# Side-chain changes in a minibinder against a Chthoniobacter response regulator receiver protein

The starting design is a 93-residue minibinder that lays its second helix and a later loop against the target, a response regulator receiver protein from Chthoniobacter.

Target sequence: MATSKILVVDDDPKLSRLVATILNRVGGYDVLEENRPFAALATARQFRPDLILLDVDMPGKDGGAISRELGDDALLSRVPVIFVTSLISKSEAGVHHGVRYLAKPVDPHLLLDTVRSLCPRFKPEPQLA

Starting binder sequence: MEEFRREVEEVLREARERGILDSPETQFKILRILKRFEKEAREANSGEEARKKILEKMLIIKKLLKENGVKDFFMPGGVDGKSIEEIEEMIKQ

Here is the predicted structure of the unmutated complex.
Amino acid sequence: MATSKILVVDDDPKLSRLVATILNRVGGYDVLEENRPFAALATARQFRPDLILLDVDMPGKDGGAISRELGDDALLSRVPVIFVTSLISKSEAGVHHGVRYLAKPVDPHLLLDTVRSLCPRFKPEPQLA
Amino acid sequence: MEEFRREVEEVLREARERGILDSPETQFKILRILKRFEKEAREANSGEEARKKILEKMLIIKKLLKENGVKDFFMPGGVDGKSIEEIEEMIKQ
């Protein structure tokens, strides 16, 4: 069993650190932060996450465009994405029209519940040939 | 407002040409426009007047989505699932 890997893409380092700490220390996940939106695809290719938390509210590089780039990538196209945004309330977090959202400010309980629903803490290791 | 409406219409026109009307990319473009005008409304107005101006913009979005046949658009701010008529009533109060 290998530890599941989560990439947090958010240009606010305080928020990304908080989220990463919760997911690592309480959730038991292997978490990497990327605070540079333009680097998100390259970092994801190197890290090979099992789930991506993607901030929508970043200036310059649109979280929706990053999501499309991830979906077009042969290595990353099946990795689930959760969008994190201040555009919705906490009560509106969840799945809407097939898209997953979490509200800012991030509620640790809801964060963990949402991530656990998509990504087990441990994943099966490759079978021996 | 004319500027707001025009910006949303342009996003929808481009999205139709690209076949992505129901995509998260289109949704986030529109929601960022709304967020920018929301900030302007809050800076220029009292809380209640800002609320009404923001609802008016959400109404414009909802009407334009209907005109363009968009079905997969989550409208935040407590208006997802509300009809155009319901939002019009909220503005009157």
């Amino acid at each position: 069993m290998a530890t599941s890997k989560i990439l947090v893409v958010d240009d606010d380092p305080k928020l990304s650190r908080l989220v990463a700490t919760i997911l690592n220390r309480v959730g038991g996940y292997d978490v990497l932060e990327e605070n540079r939106p333009f680097a998100a695809l390259a970092t994801a290719r190197q890290f090979r996450p099992d789930l991506i938390l993607l901030d929508v509210d970043m200036p310059g590089k649109d979280g929706g465009a990053i999501s499309r780039e991830l979906g077009d990538d042969a290595l990353l196209s099946r990795v689930p994405v959760i969008f994190v945004t201040s555009l919705i309330s906490k009560s509106e977090a969840g799945v809407h029209h097939g898209v997953r959202y979490l509200a800012k400010p991030v509620d640790p309980h809801l964060l963990l519940d949402t991530v656990r629903s998509l990504c087990p803490r441990f994943k099966p290791e490759p079978q021996l040939a | 407002m004319e500027e707001f409406r025009r910006e949303v219409e342009e996003v929808l026109r481009e999205a139709r040409e690209r076949g992505i009307l129901d995509s998260p990319e289109t949704q986030f473009k529109i929601l960022r426009i709304l967020k920018r005008f929301e900030k302007e409304a809050r800076e220029a107005n009292s809380g209640e007047e800002a609320r009404k101006k923001i609802l008016e913009k959400m109404l414009i979005i909802k009407k334009l989505l209907k005109e363009n046949g968009v079905k997969d658009f989550f409208m935040p701010g407590g208006v997802d699932g509300k009809s155009i008529e319901e939002i019009e009533e909220m503005i009157k109060q």

All the interfaces here are computer models, and the effects on binding are predicted from them, not measured.

Along helix 2, binder Pro24 rests on target Phe83 and Val99, and binder Phe28 sits against target Val56, Phe83 and Tyr101. Binder Leu31 and Lys35 both reach target Leu87. Polar contacts surround this hydrophobic stretch: binder Glu25 and Arg32 form salt bridges with target Arg68 and Asp62 respectively, while binder Gln27 and Lys35 hydrogen-bond to target Tyr101 and Ser86.

In the binder's loop, Asp72 leans on target His97, Phe74 lies among target Ile88, Glu92, His96 and Tyr101, and the backbone of Gly77 and Gly78 hydrogen-bonds to target Glu92. Each mutant below is made from, and compared with, the best binder so far, which I call the template.

## Pro24Asn

Pro24Asn leaves predicted affinity about where it was. The asparagine still touches target Phe83 but lets go of Val99, and elsewhere binder Asp72 gains a hydrogen bond to target His97. The loss and gain may offset each other, and the proline ring itself seems dispensable. The starting design remains the template.

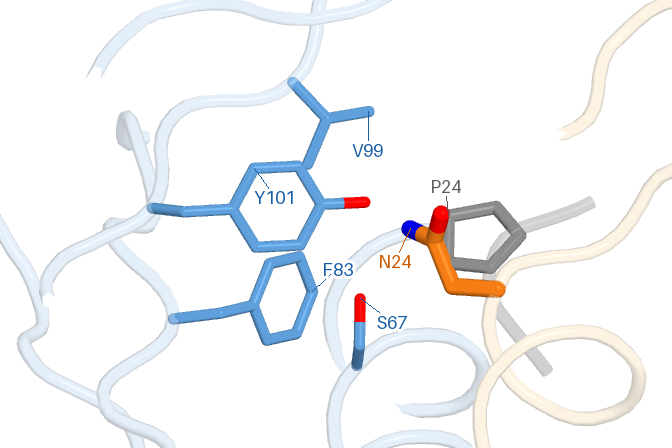
Close-up of Pro24Asn, with the old side chain in gray, the new one in orange, and target Ser67, Phe83, Val99 and Tyr101 in blue. Throughout, dashed lines are the polar contacts of just the one model drawn; the text goes by what most predictions agree on, which may be fewer bonds.

## Asp72His

The Asp72His mutant performs on a par with the template in silico and is not kept. The aspartate rests against target His97, whereas the histidine hardly reaches it. Since both that contact and the negative charge can go without evident cost, this loop position probably contributes little.

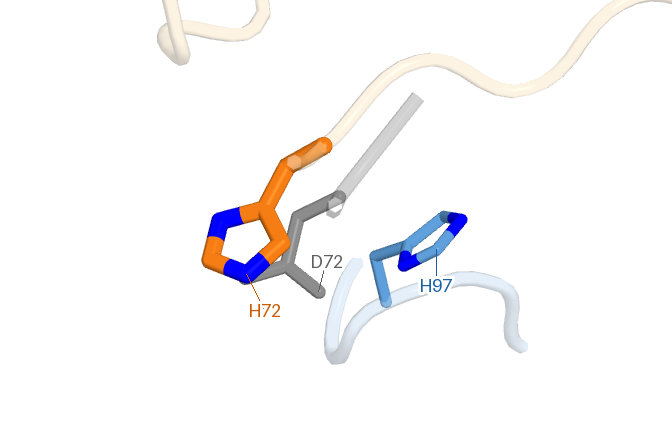
Close-up of Asp72His with target His97.

## Arg32Phe and Phe73Tyr

With Arg32Phe and Phe73Tyr together, the modelled interaction gets weaker, and both are dropped. In the template, binder Arg32 lies against target Asp62 and pairs with its charge, while binder Phe73 only grazes target His97.

The mutant cannot be placed reliably on the target, so I cannot describe its contacts. Phenylalanine cannot form a salt bridge, which makes position 32 a reasonable suspect, but neither change is tested alone and the tyrosine may share the blame.

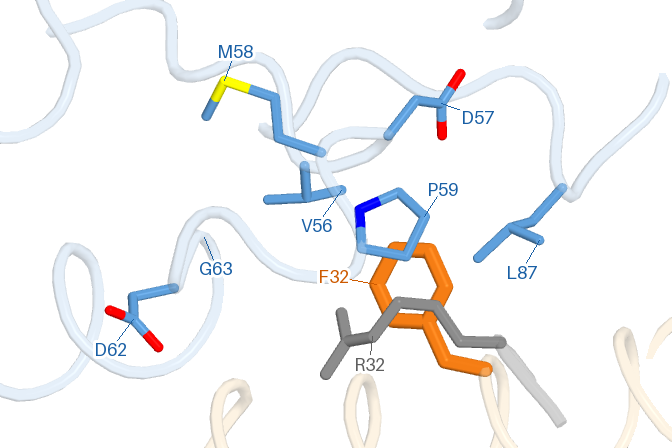
Close-up of Arg32Phe among target residues including Val56, Asp57, Asp62 and Leu87.

## Gly78His

Gly78His makes no appreciable difference to predicted affinity. The hydrogen bond from this position to target Glu92 uses the binder's backbone, and histidine offers it just as glycine does. The loop apparently has room for a side chain here but gets nothing from this one, and the template keeps its glycine.

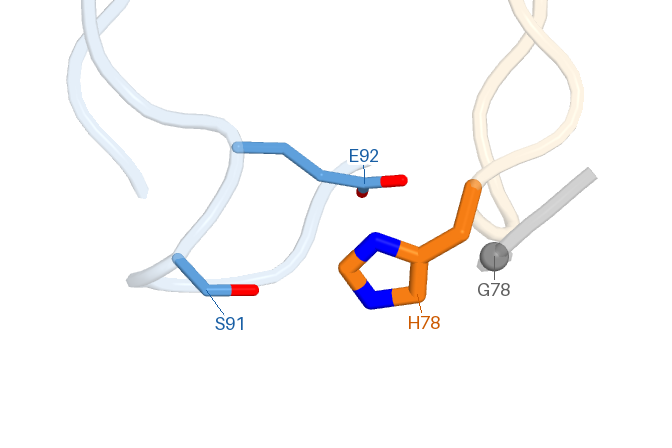
Close-up of Gly78His with target Ser91 and Glu92.

## Phe73Val

After Phe73Val, the modelled interaction is about as strong as before. Valine, like phenylalanine, only brushes target His97, although neighbouring binder Phe74 loses its contact with target Tyr101. A smaller hydrophobic residue seems adequate at position 73, but the change is not carried forward.

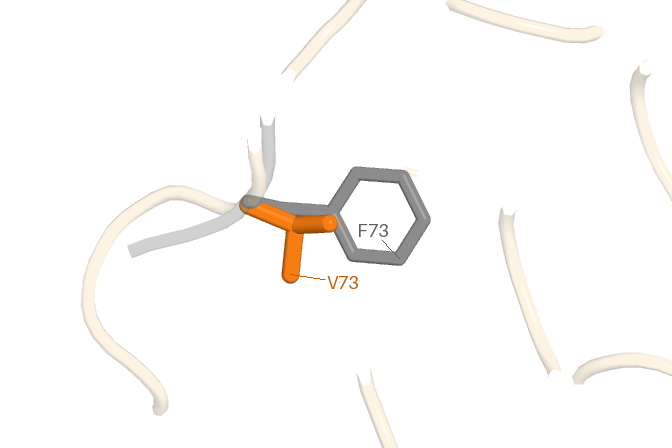
Close-up of Phe73Val, with no target residue near enough to be drawn.

## Phe28Arg

Predicted affinity is far lower with Phe28Arg, so the template stands. The original ring sits against target Val56, Phe83 and Tyr101, and the mutant gives no trustworthy arrangement to compare with it. The likely trouble is that arginine brings a charge to a largely nonpolar patch, where shedding water would be costly and poorly repaid.

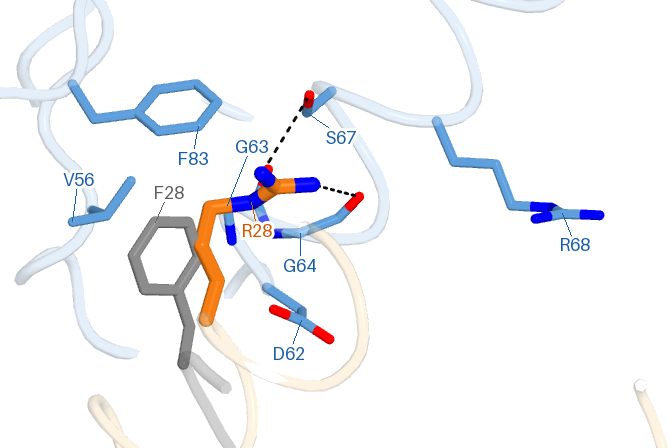
Close-up of Phe28Arg among target residues including Val56, Asp62, Gly64, Arg68 and Phe83.

## Arg32Lys and Lys35Tyr

Combining Arg32Lys with Lys35Tyr roughly matches the template in silico, and neither is adopted. Binder Lys32 preserves the salt bridge to target Asp62, hydrogen-bonds to the backbone of target Val56, and lies against target Val56 and Leu87. Binder Tyr35 stays on target Leu87 but lacks the old hydrogen bond to target Ser86, and binder Phe74 comes away from target Ile88.

This fits the idea that a positive charge is what counts at position 32, though a gain from one change could be hiding a loss from the other.

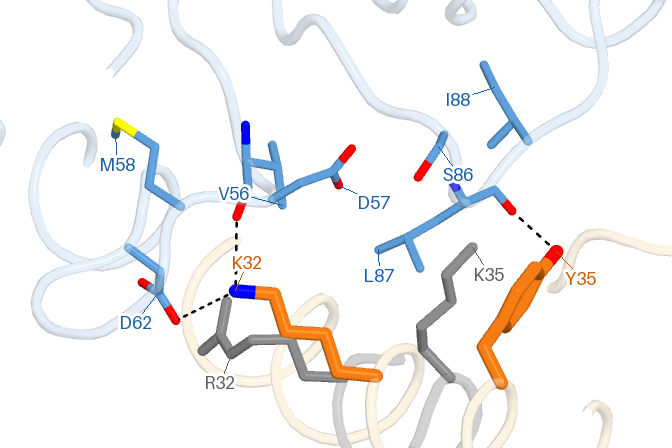
Close-up of Arg32Lys and Lys35Tyr with target residues including Val56, Asp62, Ser86 and Leu87.

## Leu31Phe and Asp80Asn

The pair Leu31Phe and Asp80Asn leaves predicted affinity essentially level. Binder Phe31 meets target Leu87 as the leucine does, finding no new partner despite its larger surface. Binder residue 80 stays at the margin, trading a glancing contact with target His97 for one with His96. The template is unchanged.

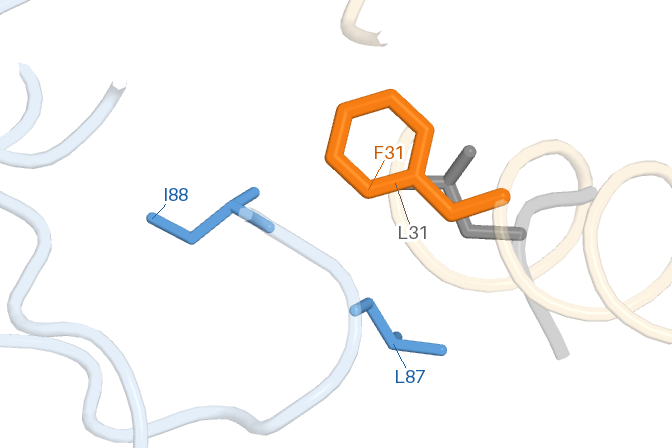
Close-up of Leu31Phe with target Leu87 and Ile88.

## Pro24Phe

With Pro24Phe, the modelled interaction holds steady. The phenylalanine touches target Phe83 and Val99, the same residues that proline covers. Extra hydrophobic bulk alone does not seem to help at this position, and proline stays in the template.

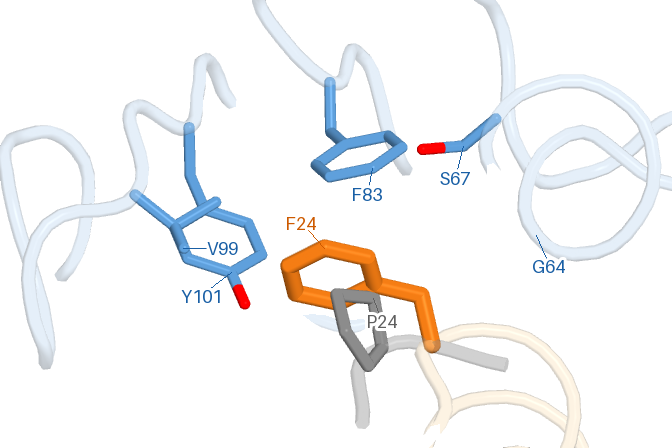
Close-up of Pro24Phe with target Gly64, Ser67, Phe83, Val99 and Tyr101.

## Met58Gln

The Met58Gln mutant outperforms the template in silico and takes its place. Position 58 is on the binder's third helix, and neither methionine nor glutamine makes a consistent contact with the target. An indirect effect through the binder's own structure is possible, but the contacts do not explain the gain.

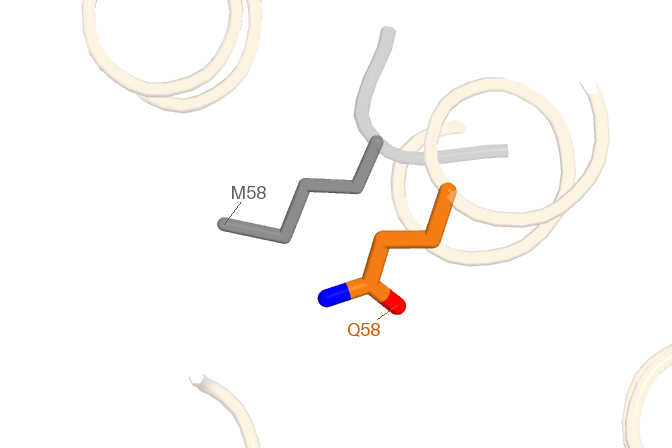
Close-up of Met58Gln, with no target residue close enough to appear.

## Phe28Asn

On the new template, Phe28Asn makes the modelled interaction much weaker and is discarded. Here the phenylalanine touches target Val56, Gly64, Phe83 and Tyr101, of which asparagine retains only Val56. Binder Arg32 also slips off target Leu87, and a backbone hydrogen bond gained between binder Gly78 and target Glu92 does not make up the difference. A short polar side chain presumably leaves the target's aromatic rings poorly covered.

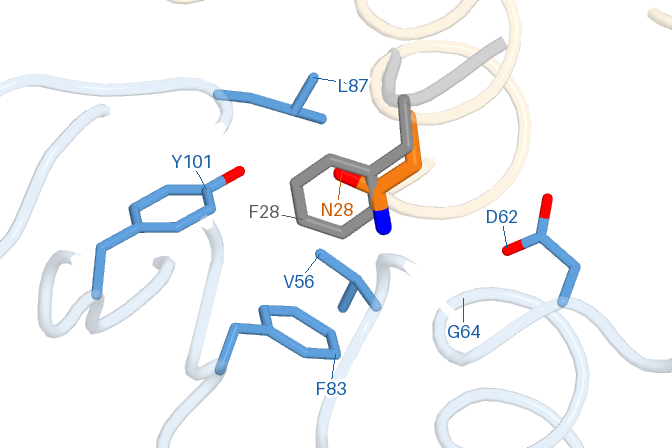
Close-up of Phe28Asn with target residues including Val56, Gly64, Phe83 and Tyr101.

## Pro24Met

Predicted affinity is higher with Pro24Met, which joins Gln58 in the template. In the preceding template, proline touches only target Phe83, while methionine extends across Phe83, Val99 and Tyr101. The gain comes even though binder Gln27 loses its hydrogen bond to target Tyr101 and binder Phe73 loses a backbone hydrogen bond to target His97.

Neither asparagine nor phenylalanine at position 24 engages target Tyr101, so I suspect that a long, flexible, nonpolar chain follows the surface of these strands better. Those mutants lack Gln58, however, so the comparison is imperfect.

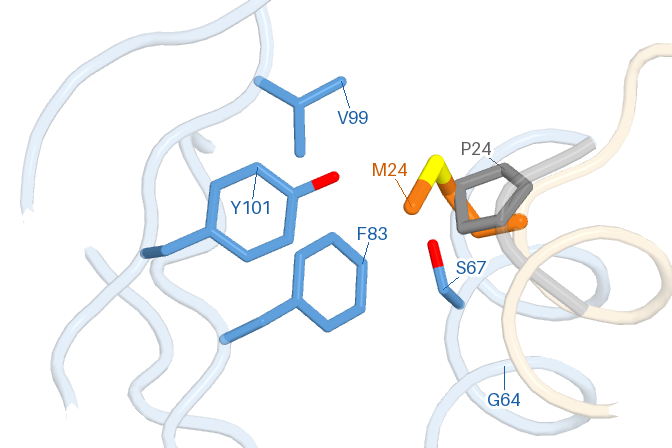
Close-up of Pro24Met with target Gly64, Ser67, Phe83, Val99 and Tyr101.

## Phe28Leu

Phe28Leu underperforms the template in silico by a wide margin and is set aside. Leucine holds on to target Val56 but loses Gly64, Phe83 and Tyr101, exactly as asparagine does. Hydrophobic character therefore seems insufficient. Taken together, the arginine, asparagine and leucine mutants suggest that this site needs the reach and flat face of an aromatic ring.

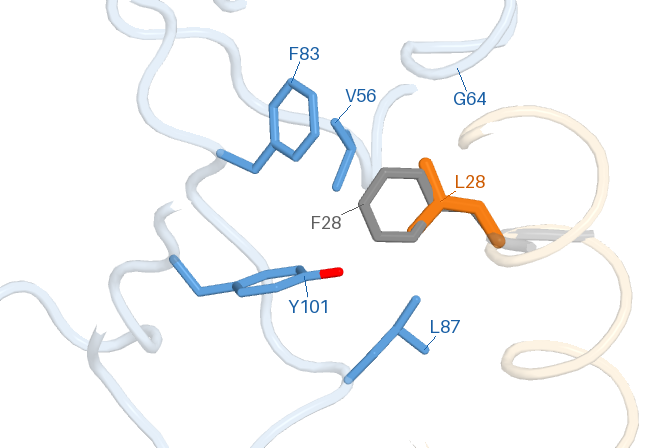
Close-up of Phe28Leu with target Val56, Gly64, Phe83, Leu87 and Tyr101.

## Phe74Tyr

Phe74Tyr has little net effect on predicted affinity, so the template keeps phenylalanine. Both rings lie against target His96 and Tyr101, and tyrosine replaces the packing against target Glu92 with a hydrogen bond. That bond may do little more than repay the cost of taking its polar partners away from water.

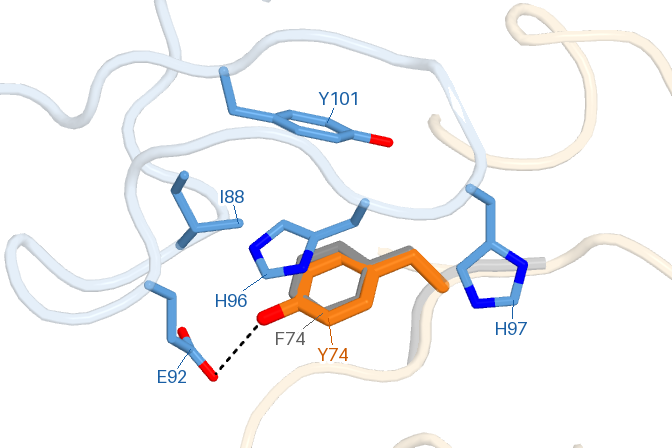
Close-up of Phe74Tyr with target Ile88, Glu92, His96, His97 and Tyr101.

## Glu25Met

The Glu25Met change weakens the modelled interaction and is not retained. Methionine rests on target Gly64 and Ala65 just as glutamate does, but the salt bridge to target Arg68 is gone. With the packing preserved, the missing charge is the likeliest cause. In the starting design binder Arg18 also lies near target Arg68, so the glutamate may additionally ease repulsion between them.

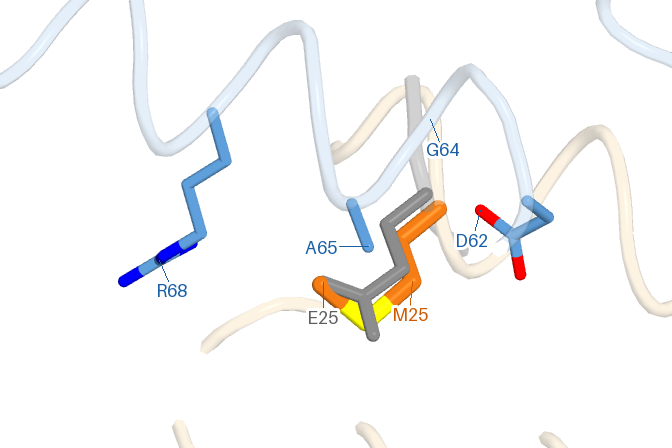
Close-up of Glu25Met with target Asp62, Gly64, Ala65 and Arg68.

## Leu31Trp and Phe74Tyr

When Leu31Trp and Phe74Tyr are made together, the modelled interaction gets stronger, and both enter the template. Binder Leu31 only skims target Leu87 in the preceding template, whereas tryptophan spreads over Leu87, Ile88 and Tyr101. Binder Tyr74 hydrogen-bonds to target Glu92 and lies against target His96 and His97, giving up the phenylalanine's contact with target Tyr101. Binder Gln27 also recovers its hydrogen bond to target Tyr101.

Because Phe74Tyr alone is neutral on the same template, the tryptophan appears necessary for the gain. Its broad ring plausibly spans a surface that leucine and phenylalanine do not. It is never tested alone, though, so it may depend on the tyrosine.

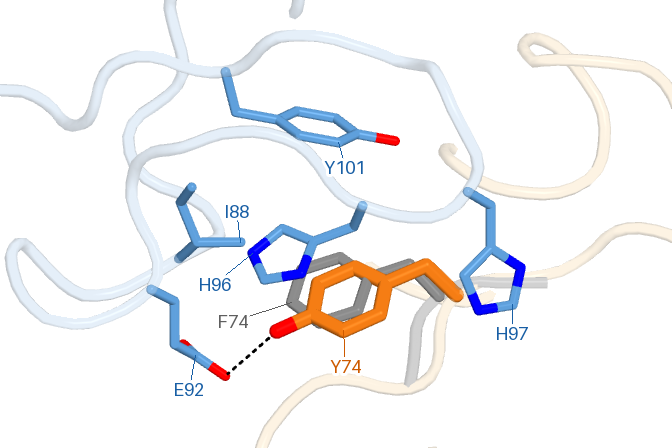
Close-up of Phe74Tyr in the double mutant, with target Ile88, Glu92, His96, His97 and Tyr101.

## Phe73His

Phe73His sharply lowers predicted affinity and is not kept. Phenylalanine makes only marginal contact with target His97, and histidine has no persistent contact at all, a difference too small to explain so large a loss. Since valine is tolerated here in the starting design, a nonpolar side chain may help hold the binder's loop in place, but that is a conjecture.

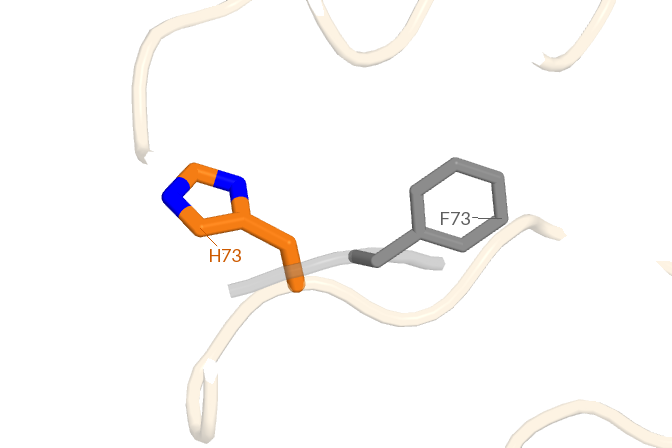
Close-up of Phe73His, with no target residue near enough to be shown.

## The final design: Pro24Met, Leu31Trp, Met58Gln and Phe74Tyr

The best design overall carries Pro24Met, Leu31Trp, Met58Gln and Phe74Tyr. It far outperforms the starting design in silico, and its interface is predicted with confidence.

Final binder sequence: MEEFRREVEEVLREARERGILDSMETQFKIWRILKRFEKEAREANSGEEARKKILEKQLIIKKLLKENGVKDFYMPGGVDGKSIEEIEEMIKQ

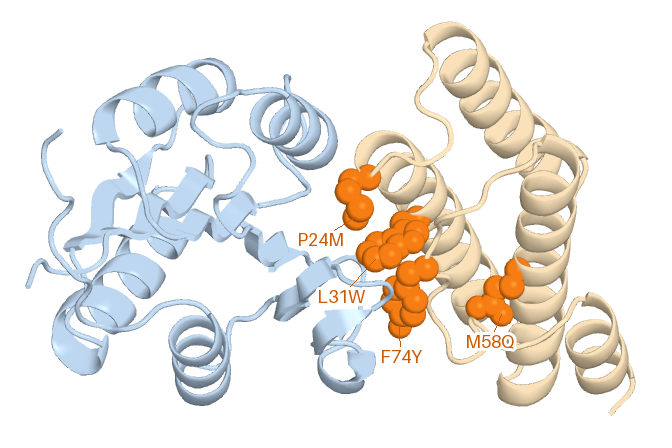
The whole final complex, with the target in pale blue, the binder in pale orange, and the side chains that differ from the start as orange spheres.

## What this target wants from a binder

The predictions favor a helix that covers the target's hydrophobic surface at Val56, Phe83, Leu87, Ile88, Val99 and Tyr101. Binder Phe28 is the anchor, flanked by a flexible methionine at 24 and a broad tryptophan at 31, and each of these reaches target Tyr101. At the edges, the models favor complementary charges: glutamate at binder position 25 for target Arg68, and probably arginine or lysine at 32 for target Asp62.

In the binder's loop, the favored arrangement has an aromatic ring at 74 against target His96, with tyrosine accompanying Trp31 in the best design, and a backbone hydrogen bond to target Glu92. Binder positions 72, 78 and 80 appear tolerant of the changes tried. Glutamine is preferred to methionine at binder position 58, for reasons the interface does not reveal.

The predictions argue against putting a charged, small polar or shorter aliphatic side chain in place of binder Phe28, against removing the charge at 25, and, less certainly, against removing it at 32. They also favor keeping binder position 73 nonpolar and avoiding histidine there, even though it scarcely meets the target.